# Nanobody design against the ParE toxin

The target is plasmid stabilization system protein ParE from Alphaproteobacteria, possibly a single domain of it, and the binder is a 119-residue nanobody.

Target sequence: MLPVRLSPRTLADRDRLFAFLVEMSPQVADRAMAVLQDALGDIGKFPRLGRPGPPGYRRLVVRFGQGGYEVRYRIVPDAVLVTRIFHTREDR

Starting design: QVQLVESGGGLVQPGGSLRLSCAASGSISSDMNMGWYRQAPGEQRESVASMFHRYDDNYADSVKGRFTISRDNAKNTVALQMNSLKPEDTAVYYCHAEARIGGPSPDYWGQGTQVTVSS

Residues are numbered sequentially along each chain, not by an antibody scheme. Every structure and binding effect here is computed, not measured.

The starting design sits across the target's loop from Phe46 to Gly50 and the neighboring helix and strands. In CDR1, Asn33 hydrogen-bonds to the backbone of target Arg48. In CDR2, Phe52 and Tyr55 lie against target Leu49, while Arg54 and Asp56 form salt bridges with target Asp42 and Arg63. In CDR3, Glu98 pairs with target Arg48, and Arg100 and Ile101 rest near target Lys45.

Each variant is built on and compared with the reference, meaning the best design so far. Substitutions are always in the binder.

## Serine 50 to arginine, tyrosine 55 to threonine, aspartate 56 to glutamine

Applied to the reference, these CDR2 substitutions are predicted to strongly disfavor binding. The variant has no reliable placement, so only the old contacts can guide us. Ser50 grazes target Leu49, Tyr55 hydrogen-bonds to target Asp42 and packs against Leu49 and Leu60, and Asp56 pairs with target Arg63. Added bulk, a missing ring or a missing charge could each be responsible.

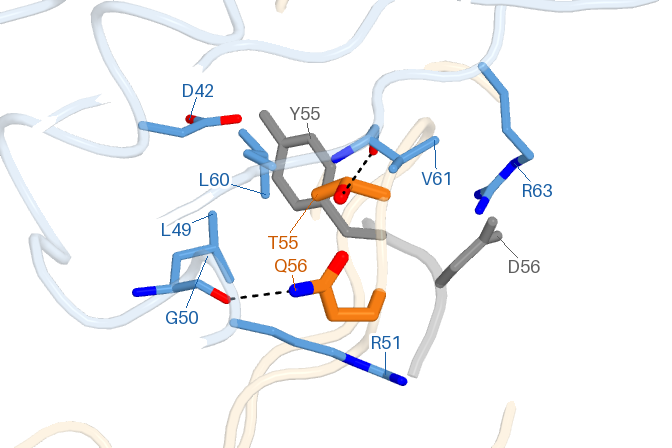
Tyrosine 55 to threonine and aspartate 56 to glutamine near target Asp42, Leu49, Leu60 and Arg63, with old side chains gray, new ones orange and target residues blue. In every panel, a dashed line is a polar contact in that particular model; a bond that most other predictions lack is treated as absent in the text.

## Phenylalanine 52 to isoleucine, alanine 99 to glycine, arginine 100 to threonine

For this variant, we'd expect binding to be far weaker than the reference's, and its position on the target is uncertain. In the reference, Phe52 covers target Phe46 and Leu49, Ala99 brushes Lys45 and Phe46, and Arg100 leans on that same pair. All three substitutions trim side chains around target Phe46, which may leave it poorly covered.

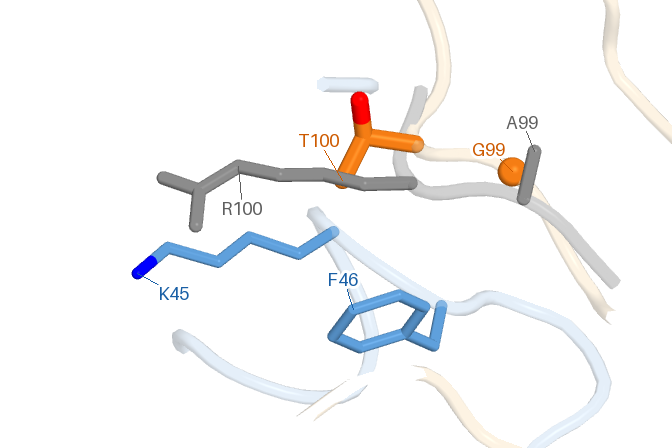
Arginine 100 to threonine and alanine 99 to glycine beside target Lys45 and Phe46.

## Methionine 32 to tryptophan, asparagine 33 to phenylalanine, asparagine 58 to tyrosine

Carrying these substitutions, the binder is predicted to attach much less firmly, with no dependable pose. Met32 only skims target Phe46, but Asn33 and Asn58 hydrogen-bond to the backbone of target Arg48 and Leu49, respectively. Small amides suit an exposed loop backbone. Large rings might break those bonds or crowd the loop, though no single substitution can be blamed.

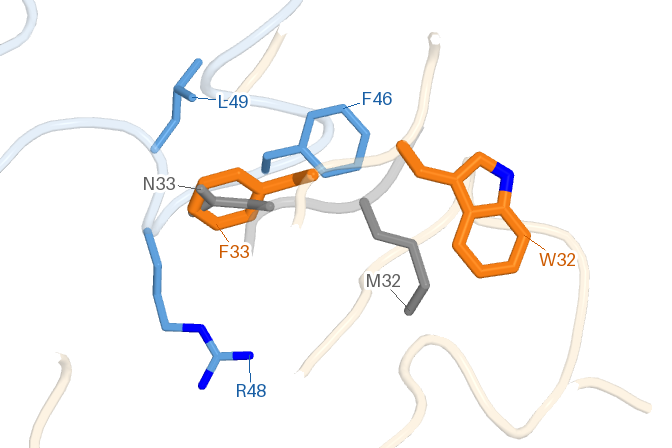
Asparagine 33 to phenylalanine and methionine 32 to tryptophan near target Phe46, Arg48 and Leu49.

## Arginine 100 to leucine

On its own, this CDR3 substitution is predicted to disfavor binding heavily. Arg100 packs on target Lys45 and Phe46, placing its positive charge close to the lysine's. Leucine removes that repulsion, yet no convincing complex emerges. The position may prefer a polar side chain, but the contacts do not settle the cause.

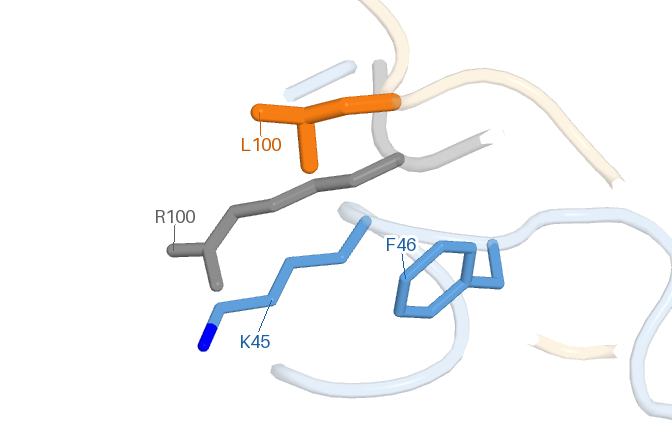
Arginine 100 to leucine next to target Lys45 and Phe46.

## Isoleucine 101 to valine

With valine at this CDR3 position, we'd expect stronger binding than the reference's. Like isoleucine, it packs against target Met1, Leu2, Lys45 and Pro47 and makes backbone-to-backbone hydrogen bonds with Met1 and Lys45. Valine keeps the branched shape with one carbon fewer, but the unchanged contacts do not explain the gain. This variant becomes the reference.

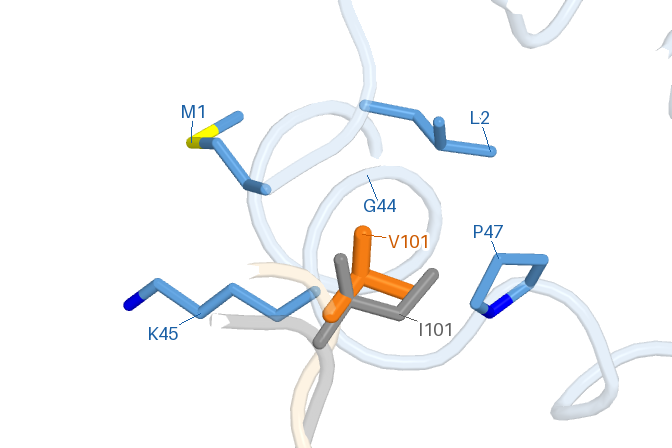
Isoleucine 101 to valine among target Met1, Leu2, Lys45 and Pro47.

## Aspartate 31 to glutamine, tyrosine 55 to phenylalanine, aspartate 56 to threonine

With these substitutions, the modelled binder holds on far less firmly and finds no trustworthy position. Asp31 has only glancing contact with target Phe46. Phenylalanine keeps the ring that Tyr55 lays against target Ala39, Asp42, Leu49 and Leu60, but lacks the hydroxyl for bonding to Asp42. Threonine cannot replace the salt bridge from Asp56 to target Arg63. Either polar loss could matter.

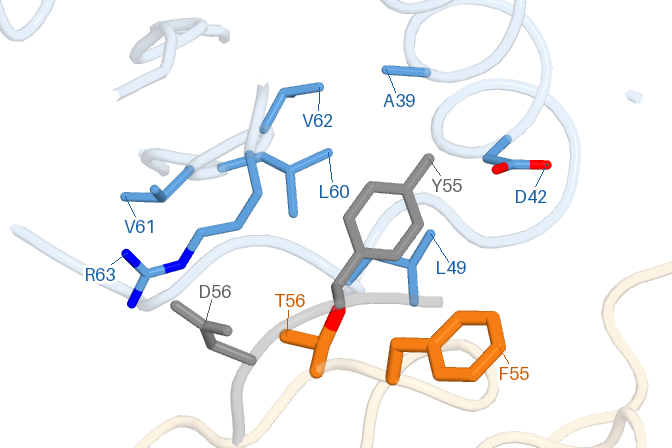
Tyrosine 55 to phenylalanine and aspartate 56 to threonine, laid onto the reference pose near target Asp42, Leu49, Leu60 and Arg63.

## Serine 105 to proline

Applied to the reference, this CDR3 substitution is predicted to disfavor binding. Ser105 has no lasting contact with the target, whereas proline packs on target Pro47. Meanwhile, binder Val101 loses its packing on target Met1 and Leu2 and its backbone hydrogen bond to Lys45. Proline restricts the backbone and probably reshapes the loop, costing more than the new contact returns.

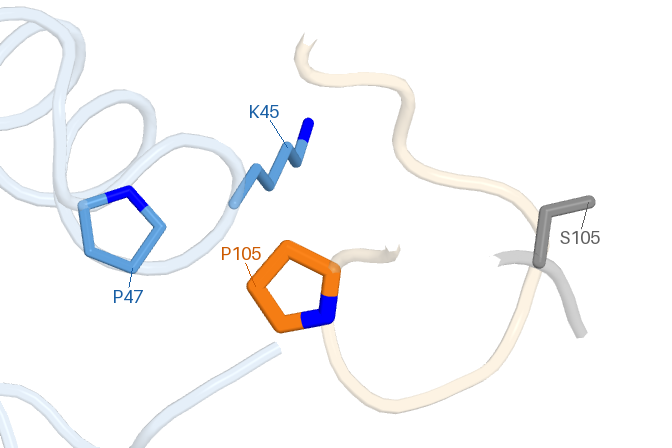
Serine 105 to proline near target Lys45 and Pro47, with the old binder laid onto the new pose.

## Tyrosine 55 to isoleucine, asparagine 58 to threonine, arginine 100 to lysine

We'd expect this variant to bind much more weakly than the reference, and its docking is unresolved. Isoleucine offers neither the ring nor the hydroxyl that Tyr55 presents to target Asp42 and the nearby leucines. Threonine may be too short to reach the backbone of target Leu49 as Asn58 does. Lysine keeps a positive charge where Arg100 meets target Lys45 and Phe46. Their effects cannot be separated here.

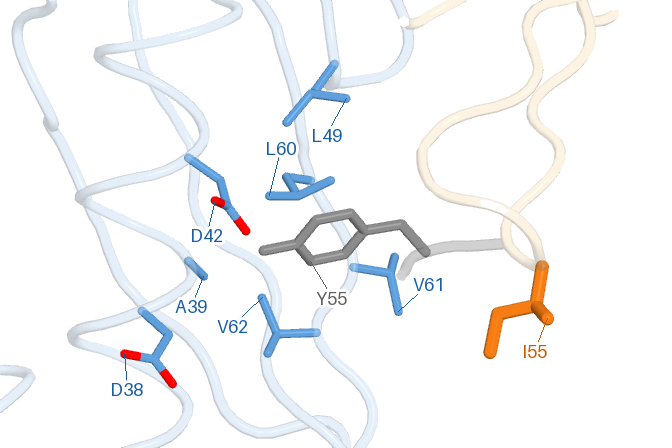
Tyrosine 55 to isoleucine, laid onto the reference pose near target Ala39, Asp42, Leu49 and Leu60.

## Aspartate 56 to arginine, glutamate 98 to methionine, alanine 99 to methionine

Carrying this set, the binder is expected to attach far less firmly, and no credible pose is found. Asp56 and Glu98 form salt bridges with target Arg63 and Arg48, and Glu98 also hydrogen-bonds to the Arg48 backbone. The variant reverses one charge, removes the other and enlarges Ala99, which lies just at the edge of target Lys45 and Phe46. A poorer match to this basic surface is a plausible cause.

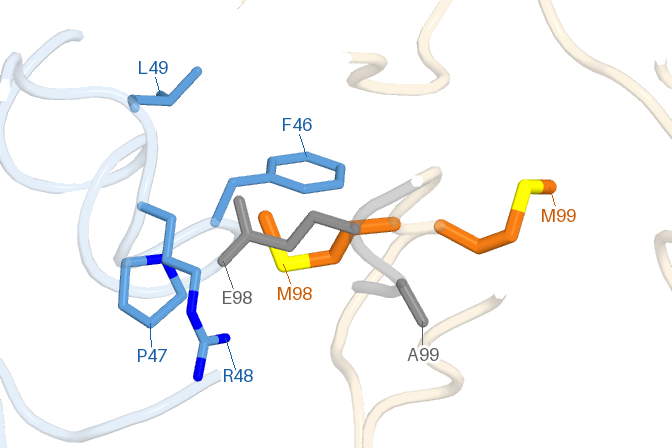
Glutamate 98 to methionine and alanine 99 to methionine, laid onto the reference pose beside target Phe46 to Leu49.

## Phenylalanine 52 to histidine, arginine 100 to asparagine, valine 101 to phenylalanine

Together, these substitutions are predicted to favor binding. His52 keeps a flat ring against target Phe46 and Leu49. Asn100 packs on target Met1 instead of Lys45 and Phe46, and carries no charge to repel the lysine. Phe101 makes no persistent target contact, giving up the packing and backbone hydrogen bonds of Val101.

Elsewhere, binder Asn33 gains packing on target Phe46 and binder His96 on target Arg48, while Glu98 loses its salt bridge to Arg48. The gain may come from CDR3 settling differently, but it cannot be credited to any one substitution. The variant becomes the reference, with all three carried forward.

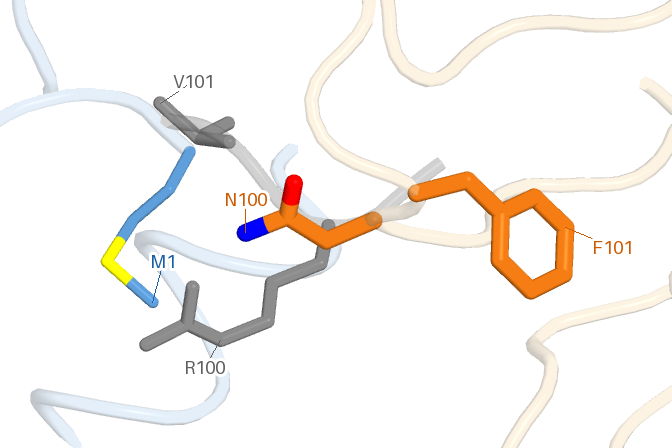
Valine 101 to phenylalanine and arginine 100 to asparagine near target Met1, with the old binder laid onto the new pose.

## Tyrosine 55 to glutamate, alanine 99 to glycine, proline 106 to arginine

For this variant, expected binding is far weaker than the reference's, with no well-defined complex. Glutamate would put a negative charge where Tyr55 bonds to target Asp42 and covers Leu49 and Leu60. Ala99 and Pro106 make only light contact, the first with target Phe46 and the second with Lys45 and Pro47. Replacing them could still loosen CDR3, and arginine might repel Lys45.

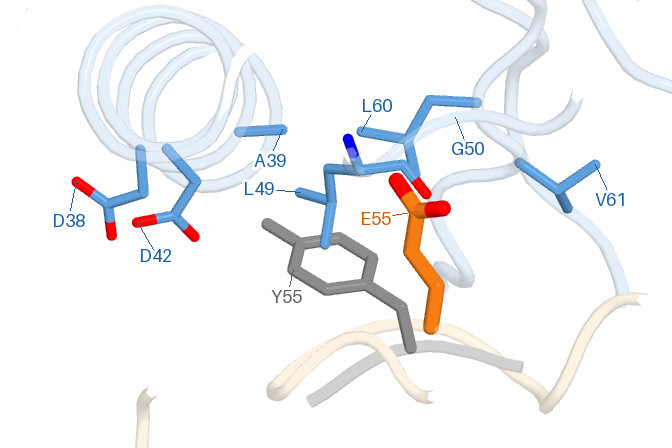
Tyrosine 55 to glutamate, laid onto the reference pose near target Asp38, Asp42, Leu49 and Leu60.

## Tyrosine 55 to isoleucine

Carrying this substitution alone, the binder is predicted to attach much less firmly and has no reliable pose. This isolates position 55: being hydrophobic is not enough. Tyrosine probably suits the site because its ring covers target Leu49 and Leu60 while its hydroxyl reaches Asp42. The threonine, phenylalanine and glutamate variants fit that reading, although each includes other substitutions.

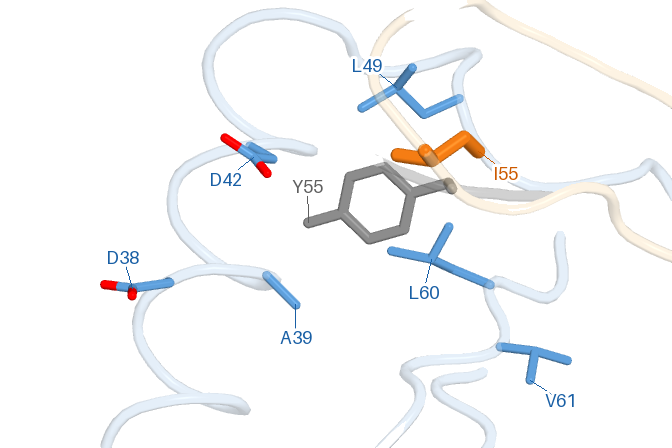
Tyrosine 55 to isoleucine among target Asp42, Leu49 and Leu60.

## Arginine 54 to glycine

Applied to the reference, this CDR2 substitution is predicted to sharply disfavor binding, leaving the placement in doubt. Arg54 forms a salt bridge with target Asp42, the helix residue that Tyr55 also engages. Glycine removes that pairing and makes the backbone more flexible, and either effect could unsettle CDR2.

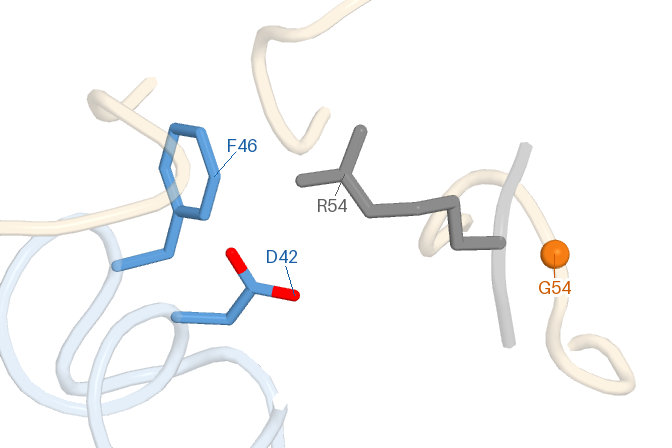
Arginine 54 to glycine, laid onto the reference pose near target Asp42 and Phe46.

## Histidine 52 to isoleucine

With isoleucine here, we'd expect binding to fall far below the reference's, and no dependable complex forms in the model. Histidine and the original phenylalanine both pack on target Phe46 and Leu49, while both variants containing Ile52 fare badly. The site appears to favor a flat ring over a branched aliphatic side chain.

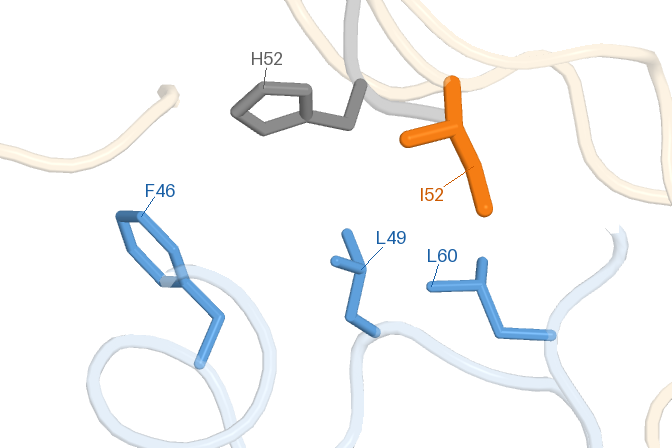
Histidine 52 to isoleucine beside target Phe46, Leu49 and Leu60.

## Glutamate 98 to alanine

Carrying alanine at this CDR3 position, the binder is predicted to hold much less firmly, with its pose undetermined. In this reference, Glu98 has no salt bridge to target Arg48, but it still packs on Phe46 and Arg48 and hydrogen-bonds to the Arg48 backbone. Its reach and hydrogen bonding therefore seem to matter, which also fits the earlier variant containing Met98.

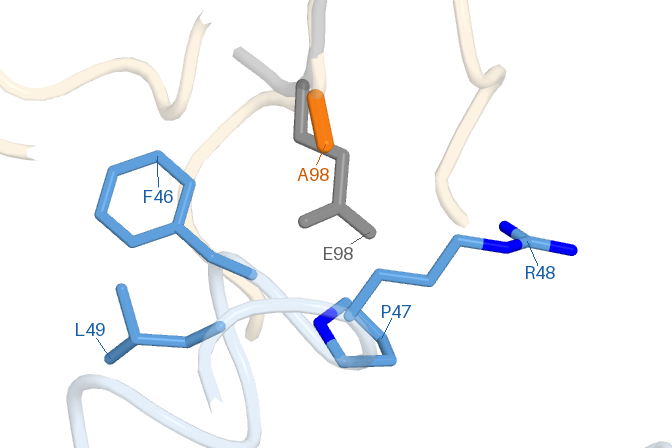
Glutamate 98 to alanine, laid onto the reference pose beside target Phe46 to Leu49.

## Aspartate 56 to isoleucine

This CDR2 substitution is predicted to disfavor binding, though the binder keeps a defined pose. Ile56 packs on target Val61 in place of the salt bridge from Asp56 to target Arg63, and binder Asn100 loses contact with target Met1. The new hydrophobic contact apparently does not repay those losses, so aspartate stays.

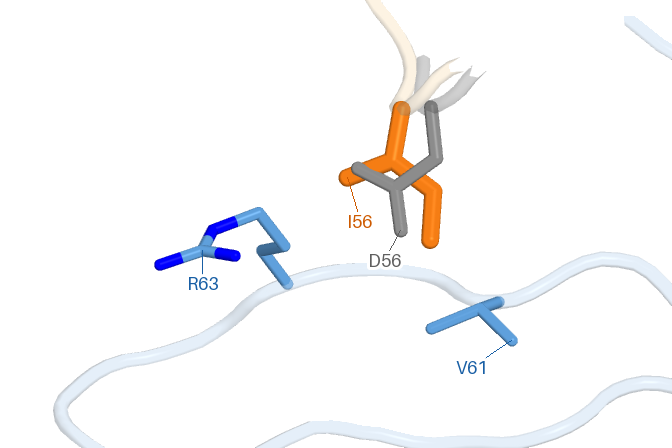
Aspartate 56 to isoleucine near target Val61 and Arg63.

## The final design and what the target favors

The best design overall carries phenylalanine 52 to histidine, arginine 100 to asparagine and isoleucine 101 to phenylalanine, the last by way of valine. Its predicted binding is far better than the starting design's, and its interface is modelled with confidence.

Final design: QVQLVESGGGLVQPGGSLRLSCAASGSISSDMNMGWYRQAPGEQRESVASMHHRYDDNYADSVKGRFTISRDNAKNTVALQMNSLKPEDTAVYYCHAEANFGGPSPDYWGQGTQVTVSS

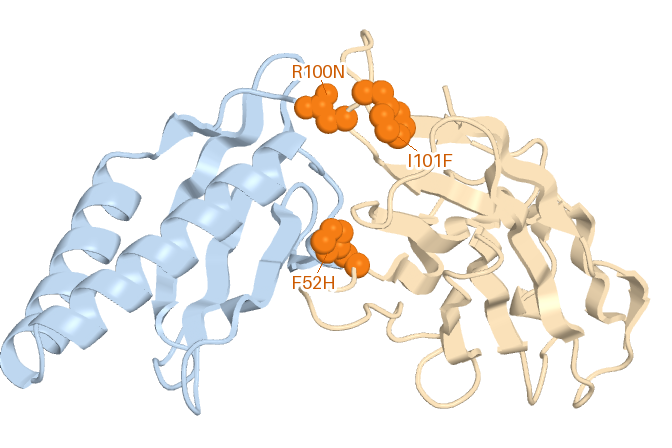
The whole final complex, with the target pale blue, the binder pale orange and side chains that differ from the start as orange spheres.

The predictions favor a binder that covers target Phe46 and Leu49 and surrounds them with polar contacts. Single substitutions give the firmest evidence: a flat ring at binder position 52, tyrosine at 55 spanning target Asp42 and the leucines, arginine at 54 facing Asp42, and glutamate at 98 reaching the Arg48 backbone. Aspartate at 56, opposite target Arg63, contributes a smaller predicted benefit.

Binder Asn33 and Asn58 hydrogen-bond to the target loop's backbone and look worth keeping, though they are only tested in combinations. Binder His96 and Asp107 also meet target Arg48 in the final model, by packing and a salt bridge respectively. Positions 100 and 101 have room for change, with asparagine and phenylalanine favored as a set with His52.

The predictions argue against isoleucine at 52, 55 or 56, against stripping the side chain from 54 or 98, and, in the backgrounds tested, against leucine at 100 and proline at 105.